Researcher: The binder covers the face of a beta sheet, its edge strand and the neighbouring loops on an IS200/IS605 family transposase from the Terrabacteria group.

Target sequence: MKGNYTKANRSVYRLTVHIVLVTKYRRLVISEQILIRLKQICSDTCVKWDCNLVEFNGEKDHIHLLVDLNPKVAPVKLIANIKTVTSRLIRQEFSEYLKRFYGDKKVFWTGSYFVASCGGVTIEQLKSYVQNQDTPSGNSPPANPSGITGDPLPV

Starting binder: QLTFVPVPEKQEGDTMKEAIEDFLDLMDVVRKWFKEEGLSEEDFKRLEEYKERYLKILYKLKKEEQQ

Here is the predicted structure of the unmutated complex.
């Protein structure tokens, strides 16, 4: 019985996160048609990962997702897949339009992204949750190893 | 009460300077969103600390290139 977990227990088995992705070079590339398509791709991807896309918003240079995460899903793996699938499909389907912004470069998002949680997790818990799948299983290709910890090298 | 993590990531073909510029672009978007949400001064200060740290690194890299 899955539907009863919402009753009063603030268990960490479902974690709702805000994700922010920004277009490479902050180009104002996200047209209305691209935004509609991005929402479809993000929704379909979340379903495949047994997660729920609760909210999707965007402007010309970024999108904001609110996602209910399945506790079996590593957030870093889901986000990497969303970035990969959206970038690939948008670059395929809108190639002539995107050429004006990126030329022949095969890019769409910045490398970096933002994750936030509301609901009582500590910063250490969120960092651990975002990172924990790189150490034991390593199933998805990670970002650049220097960025896996969430804090790049300081001065 | 919001708990957040910016996740810096270097893409294939980026220099370190370009990766930091990507991160700063992200921070600018997130900062605007924080203002719209009316988040606590503590959360906003912590976000600013991330931004300041990376601005210092970027300035050092730019100075080294110009010497």
């Amino acid at each position: 019985m899955k539907g009863n977990y919402t009753k009063a227990n603030r268990s960490v088995y479902r974690l709702t996160v805000h994700i922010v992705l920004v277009t490479k070079y902050r180009r104002l590339v996200i047209s209305e048609q691209i935004l509609i398509r991005l929402k479809q791709i993000c929704s379909d991807t979340c379903v495949k990962w047994d997660c729920n896309l609760v909210e999707f918003n965007g402007e010309k240079d970024h999108i904001h997702l609110l996602v209910d995460l399945n506790p079996k899903v590593a957030p870093v793996k889901l986000i990497a897949n969303i970035k990969t699938v959206t970038s690939r499909l948008i670059r395929q389907e809108f190639s002539e339009y995107l050429k004006r912004f990126y030329g022949d470069k095969k890019v769409f998002w910045t490398g970096s992204y933002f994750v936030a949680s509301c609901g009582g997790v500590t910063i250490e818990q969120l960092k651990s949750y975002v990172q924990n799948q790189d150490t034991p299983s390593g199933n998805s290709p990670p970002a650049n190893p220097s960025g896996i910890t969430g804090d790049p090298l300081p001065v | 009460q919001l708990t957040f993590v910016p996740v810096p990531e270097k893409q294939e073909g980026d220099t370190m300077k370009e990766a930091i510029e990507d991160f700063l672009d992200l921070m600018d978007v997130v900062r605007k969103w924080f203002k719209e949400e009316g988040l606590s001064e503590e959360d906003f200060k912590r976000l600013e600390e991330y931004k300041e740290r990376y601005l210092k690194i970027l300035y050092k890299l730019k100075k080294e290139e110009q010497q």

How do they fit together?

Modeller: All structures and binding effects here are computed predictions, not measurements. The binder's strand pairs with target Y113, V115 and S117. Its first helix lies across target V20, V22 and F114, and its second meets the target's tail near P152. Each variant is compared with the template, the best design so far.

Researcher: What does I57K do in the binder's second helix?

Modeller: It ranks worse. I57 only grazes target L153, while lysine finds no lasting partner and the binder shifts. The isoleucine may help hold the binder's fold together.

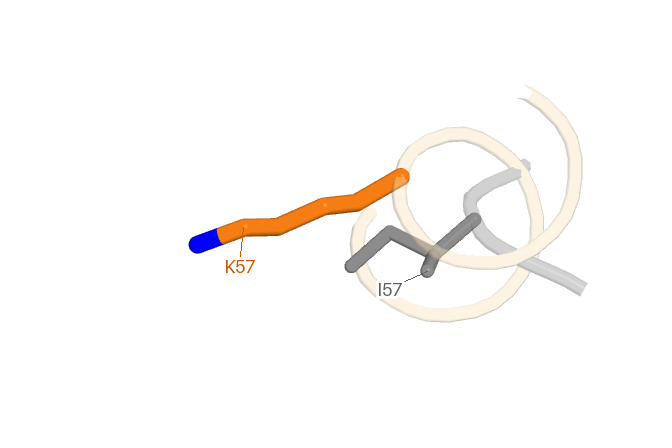
I57K, with no target residue near enough to draw; close-ups show old side chains in gray, new ones in orange and target residues in blue. The close-ups each come from a single predicted structure, whose polar contacts are dashed; the discussion ignores those that don't recur across predictions.

Researcher: And V29M, in the first helix?

Modeller: That is a large predicted loss. Valine nestles against target V22 and H62. Methionine keeps H62 but trades V22 for R26, and binder D22 loses its packing with target K24. The longer chain probably keeps the helix from seating as before.

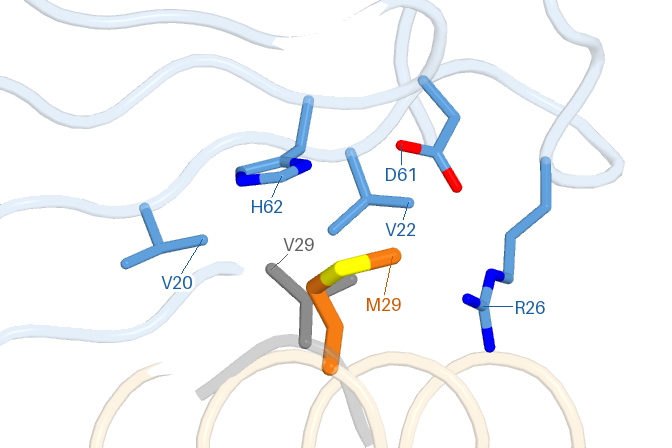
V29M beside target V20, V22, R26 and H62.

Researcher: What about V5D, in the strand?

Modeller: The variant ranks far worse. V5 makes a backbone hydrogen bond with target V115 and touches K127; aspartate holds neither. Its poor fit to beta strands likely weakens the pairing, and a new salt bridge from binder D28 to target R26 does not compensate.

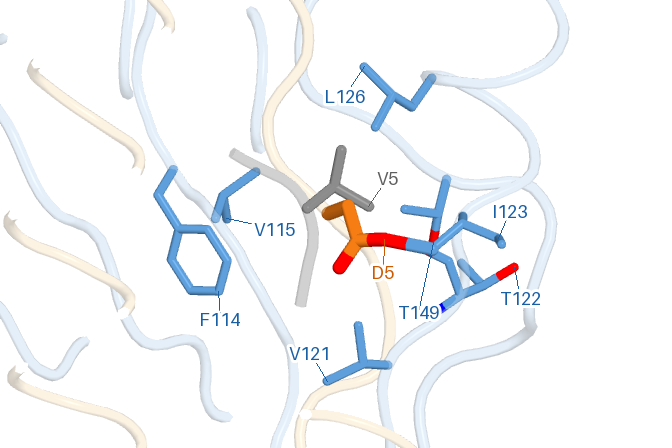
V5D with target F114, V115, I123 and L126.

Researcher: How does Y50R fare in the second helix?

Modeller: It gives a predicted loss. Neither residue has a steady target contact, but the binder moves, with L2 leaving target A116 and T3 leaving target I123. The effect seems indirect.

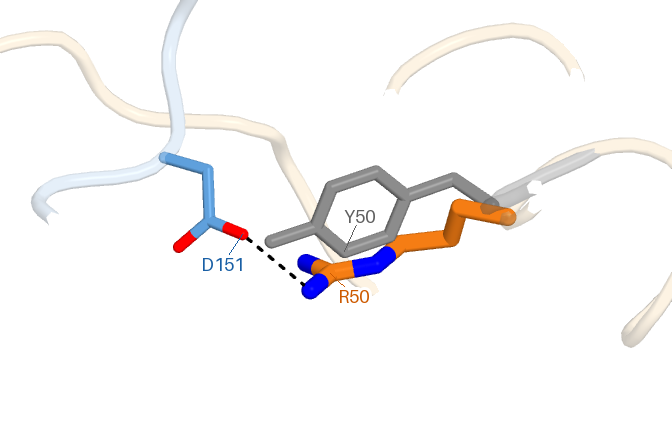
Y50R near target D151.

Researcher: What happens with K10S, F23T and V30T together?

Modeller: They rank far worse. In the binder's loop, S10 gains hydrogen bonds to target S140, where lysine had no partner. In the first helix, T23 hydrogen-bonds to target S112 instead of resting against it, and T30 keeps target F114 but loses V20. Reduced nonpolar packing may outweigh the new bonds, though no single change can be blamed.

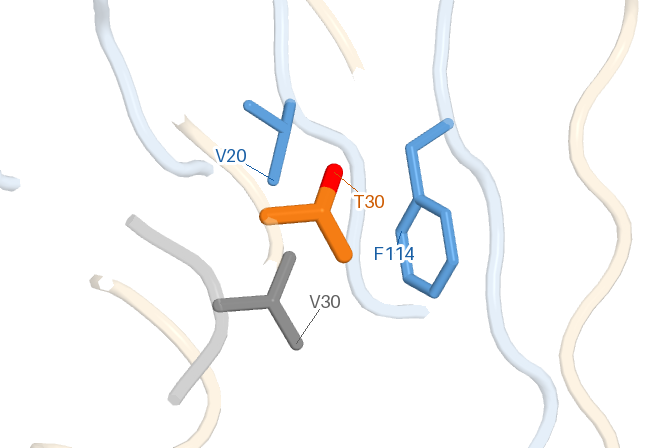
V30T beside target V20 and F114.

Researcher: And V29Y?

Modeller: The predicted loss is large. No reliable placement emerges to replace the one with valine against target V22 and H62. Together with methionine, this suggests little room for bulk.

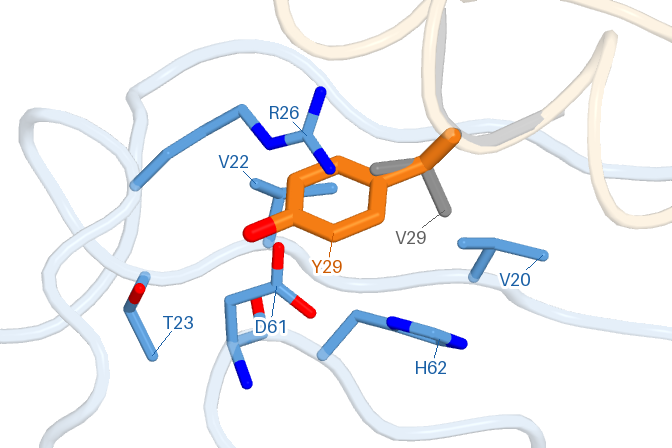
V29Y overlaid on the earlier pose, among target V22, R26 and H62.

Researcher: What about L2I, F4Y and F34R?

Modeller: This combination ranks far worse. Near the binder's tip, I2 only brushes target A116 and S117, whereas leucine sat against A116 and C118. Y4 moves from target F114 and A116 to V115, and R34 in the first helix gives up F114. Removing both phenylalanines from that ring is a plausible cause, but their effects are not separated.

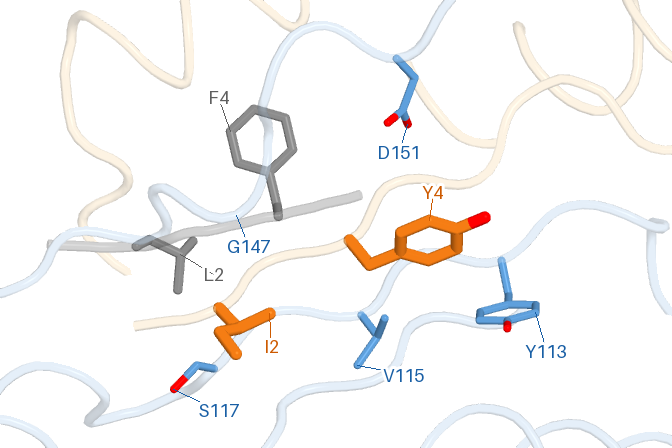
F4Y and L2I with target Y113, V115 and S117.

Researcher: What does E9N do in the loop after the strand?

Modeller: It brings a predicted gain, and N9 joins the template. Glutamate touches target G111 and bonds to S112 through its backbone. Asparagine keeps both, adds a hydrogen bond to the G111 backbone and lies against S112. A short, neutral amide seems to suit this close approach.

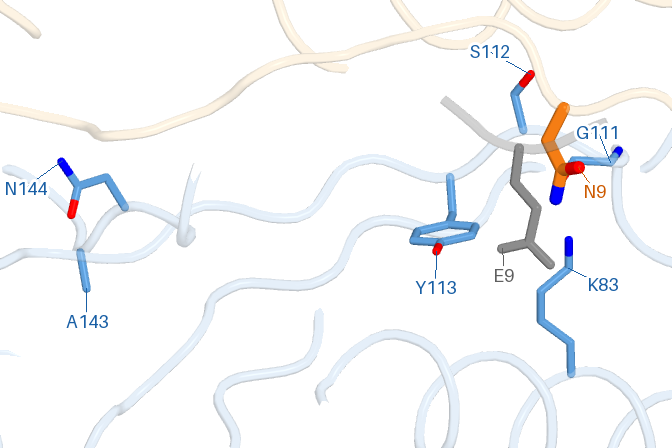
E9N beside target G111, S112 and Y113.

Researcher: And T3N, in the strand?

Modeller: The ranking is essentially unchanged, so threonine stays. Both residues pair with target S117 through the backbone, which needs no particular side chain.

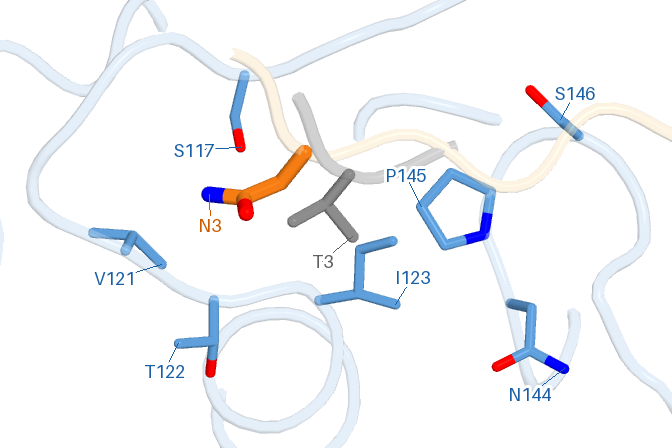
T3N with target S117, V121, T122 and I123.

Researcher: How does E36M do in the first helix?

Modeller: It ranks far worse. Neither side chain holds the target, yet the binder shifts and T3 loses its pairing with target S117. The local contacts do not explain why.

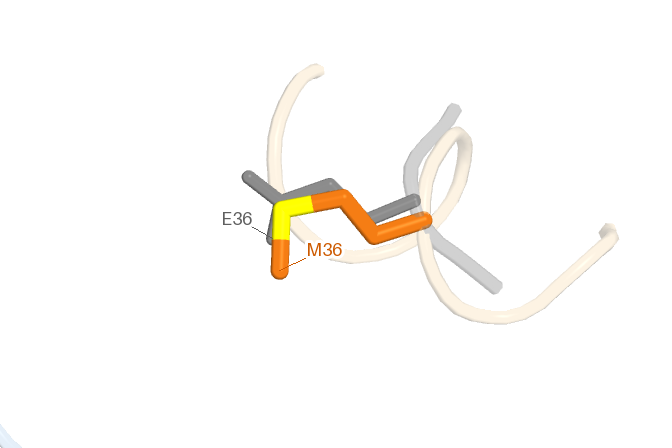
E36M, with no target residue near enough to draw.

Researcher: What about L2A, Q11S and A19E?

Modeller: A large predicted loss follows. Loop residue Q11 hydrogen-bonds to target K24 and the W109 backbone and touches T110 and G111; serine keeps none of this. Positions 2 and 19 make only glancing contact before and after, and the T3 pairing with target S117 goes. Serine may be too short, though the changes are confounded.

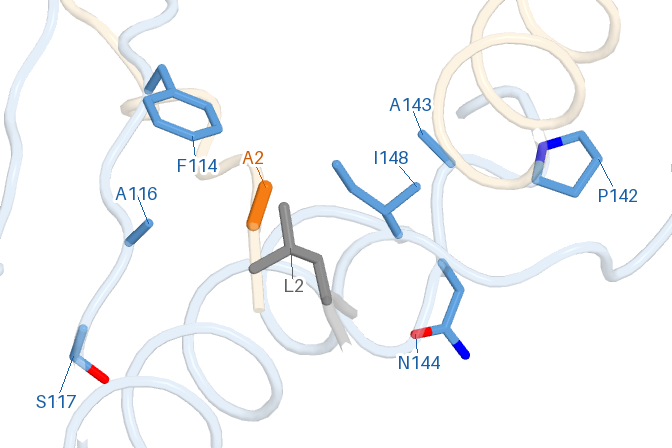
L2A near target F114, A116 and S117.

Researcher: And L2A with T3I and D22E?

Modeller: These rank far worse too. Position 2 still skims target S117, and E22 in the first helix preserves aspartate's salt bridge to target K24. I3, however, lacks threonine's backbone bond to S117. A loosened strand end could be responsible, whichever change causes it.

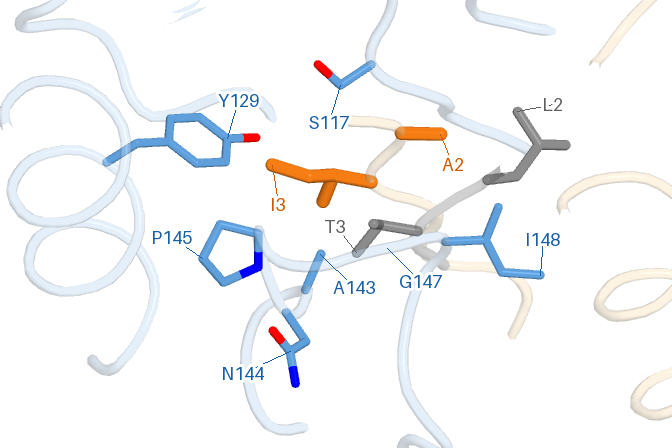
T3I and L2A with target S117, Y129 and I148.

Researcher: What does P8M do, just past the strand?

Modeller: It ranks better, and M8 is carried forward. Proline brushes target S112, and methionine adds only a light touch on I148. Elsewhere, binder V5 regains backbone pairing with target V115 and T3 meets target T122 and I123, although N9 loses its bond to target G111. Releasing proline's rigid backbone may let the strand settle.

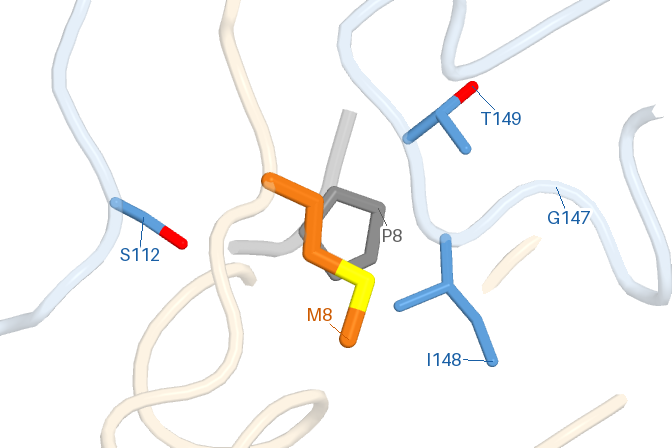
P8M beside target S112 and I148.

Researcher: And Y54L, in the second helix?

Modeller: The result is a large predicted loss. Tyrosine hydrogen-bonds to the backbone of target P152 and rests on P152 and L153. Leucine keeps none of that, probably because it lacks both the ring's reach and the hydroxyl.

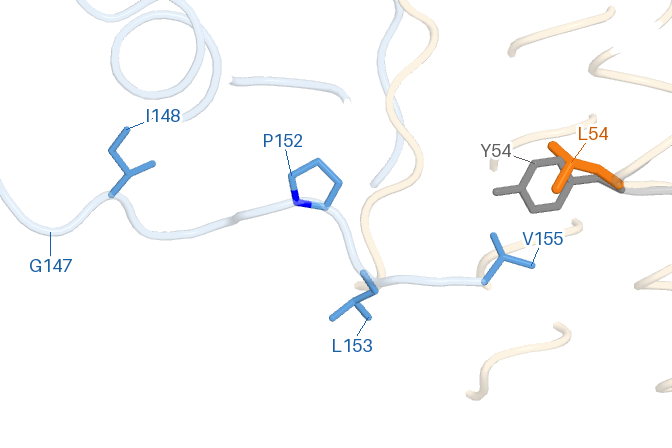
Y54L with target I148, P152 and L153.

Researcher: How about R46Y, in the same helix?

Modeller: It ranks worse. Arginine grazes target I123, while tyrosine lies against P142, N144 and P145 in the tail. Meanwhile binder T3 and V5 lose target L126, so the new contact may come at the strand's expense.

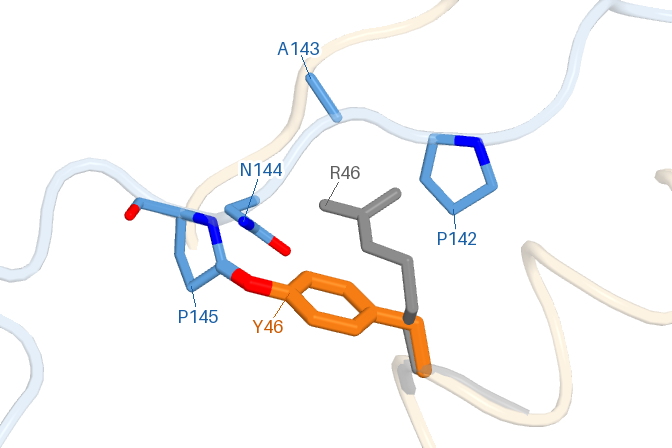
R46Y beside target P142, N144 and P145.

Researcher: What about T3N, Q11L and D14E together?

Modeller: They give a predicted gain, and all three enter the template. N3 keeps the backbone pairing with target S117 but sheds threonine's contacts with V121, T122, I123 and L126. L11 replaces glutamine's hydrogen bonds with nonpolar contact on target K24 and G111, and E14 retains the salt bridge to K24. An unfavorable approach of binder K32 to target R26 also disappears. T3N alone was neutral on an earlier template, hinting at the loop changes, but neither is isolated.

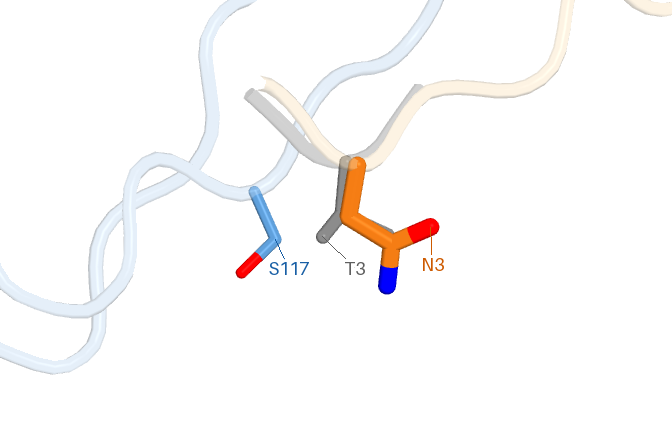
T3N next to target S117.

Researcher: And L2I by itself?

Modeller: It ranks about level, so leucine stays. Leucine sits against target A116, while isoleucine only skims A116 and S117. This tip seems to tolerate either.

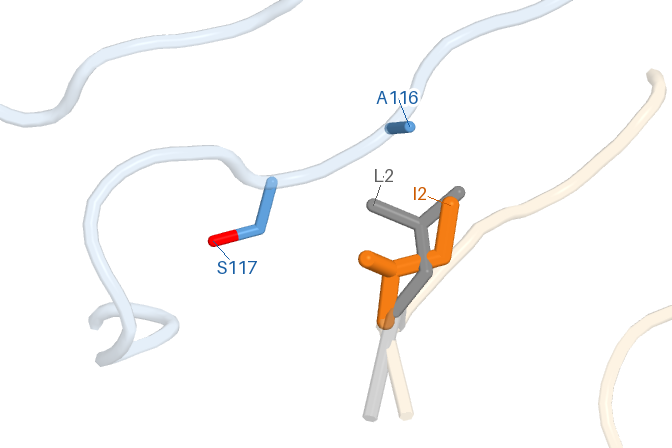
L2I with target A116 and S117.

Researcher: What does K17S do in the first helix?

Modeller: There is no clear predicted gain or loss, and lysine remains. Neither residue engages the target. New contacts of binder V5 with target K127 and binder V29 with target R26 bring no evident benefit.

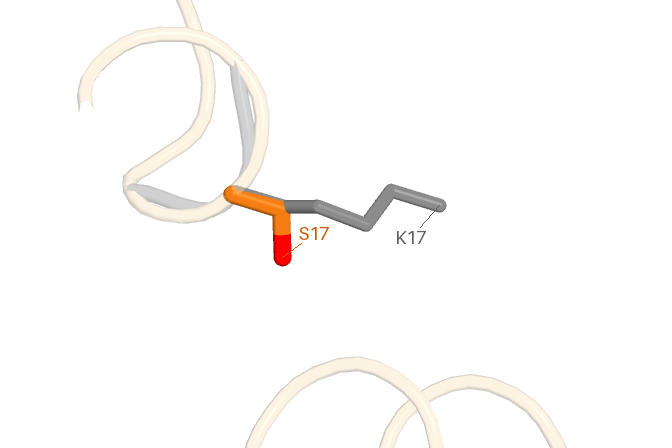
K17S, with no target residue near enough to draw.

Researcher: And E37L, further along that helix?

Modeller: It ranks far worse. Glutamate has no stable partner, whereas leucine reaches target H18, V20, H64 and F114. But binder W33 moves from H18 to H62, and binder L26 loses target V22. The added nonpolar contact seems to pull the helix out of its seat.

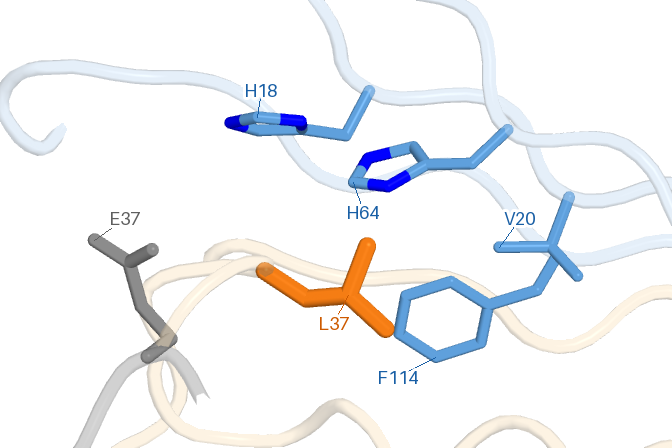
E37L among target H18, V20, H64 and F114.

Researcher: Which design comes out best overall?

Modeller: The one carrying T3N, P8M, E9N, Q11L and D14E. It ranks far better than the start, and its interface is predicted with confidence.

Final binder: QLNFVPVMNKLEGETMKEAIEDFLDLMDVVRKWFKEEGLSEEDFKRLEEYKERYLKILYKLKKEEQQ

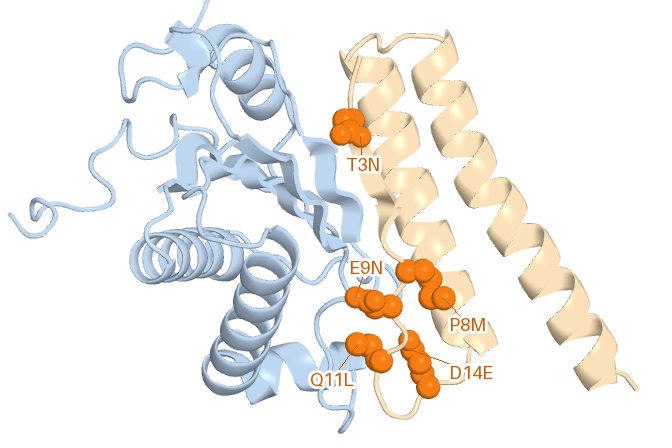
The final complex, with the target in pale blue, the binder in pale orange and side chains that differ from the start as orange spheres.

Researcher: What does this target want from a binder?

Modeller: The predictions favor a strand whose backbone pairs through binder positions 3, 5 and 7 with target S117, V115 and Y113, with valine rather than aspartate at 5. Binder F4, L26, V30, W33 and F34 form a nonpolar cover around target F114, though none is tested alone. Position 29 favors a compact valine against target V22 and H62, and position 54 favors tyrosine over leucine.

In the loop, the predictions prefer methionine to proline at 8 and asparagine at 9. The best design also surrounds target K24 with leucine at 11 and acidic residues at 14 and 22. The changes to avoid are bulk at 29, positive charge at 50 or 57, nonpolar replacements for E36 and E37, and new contacts that displace the strand or first helix.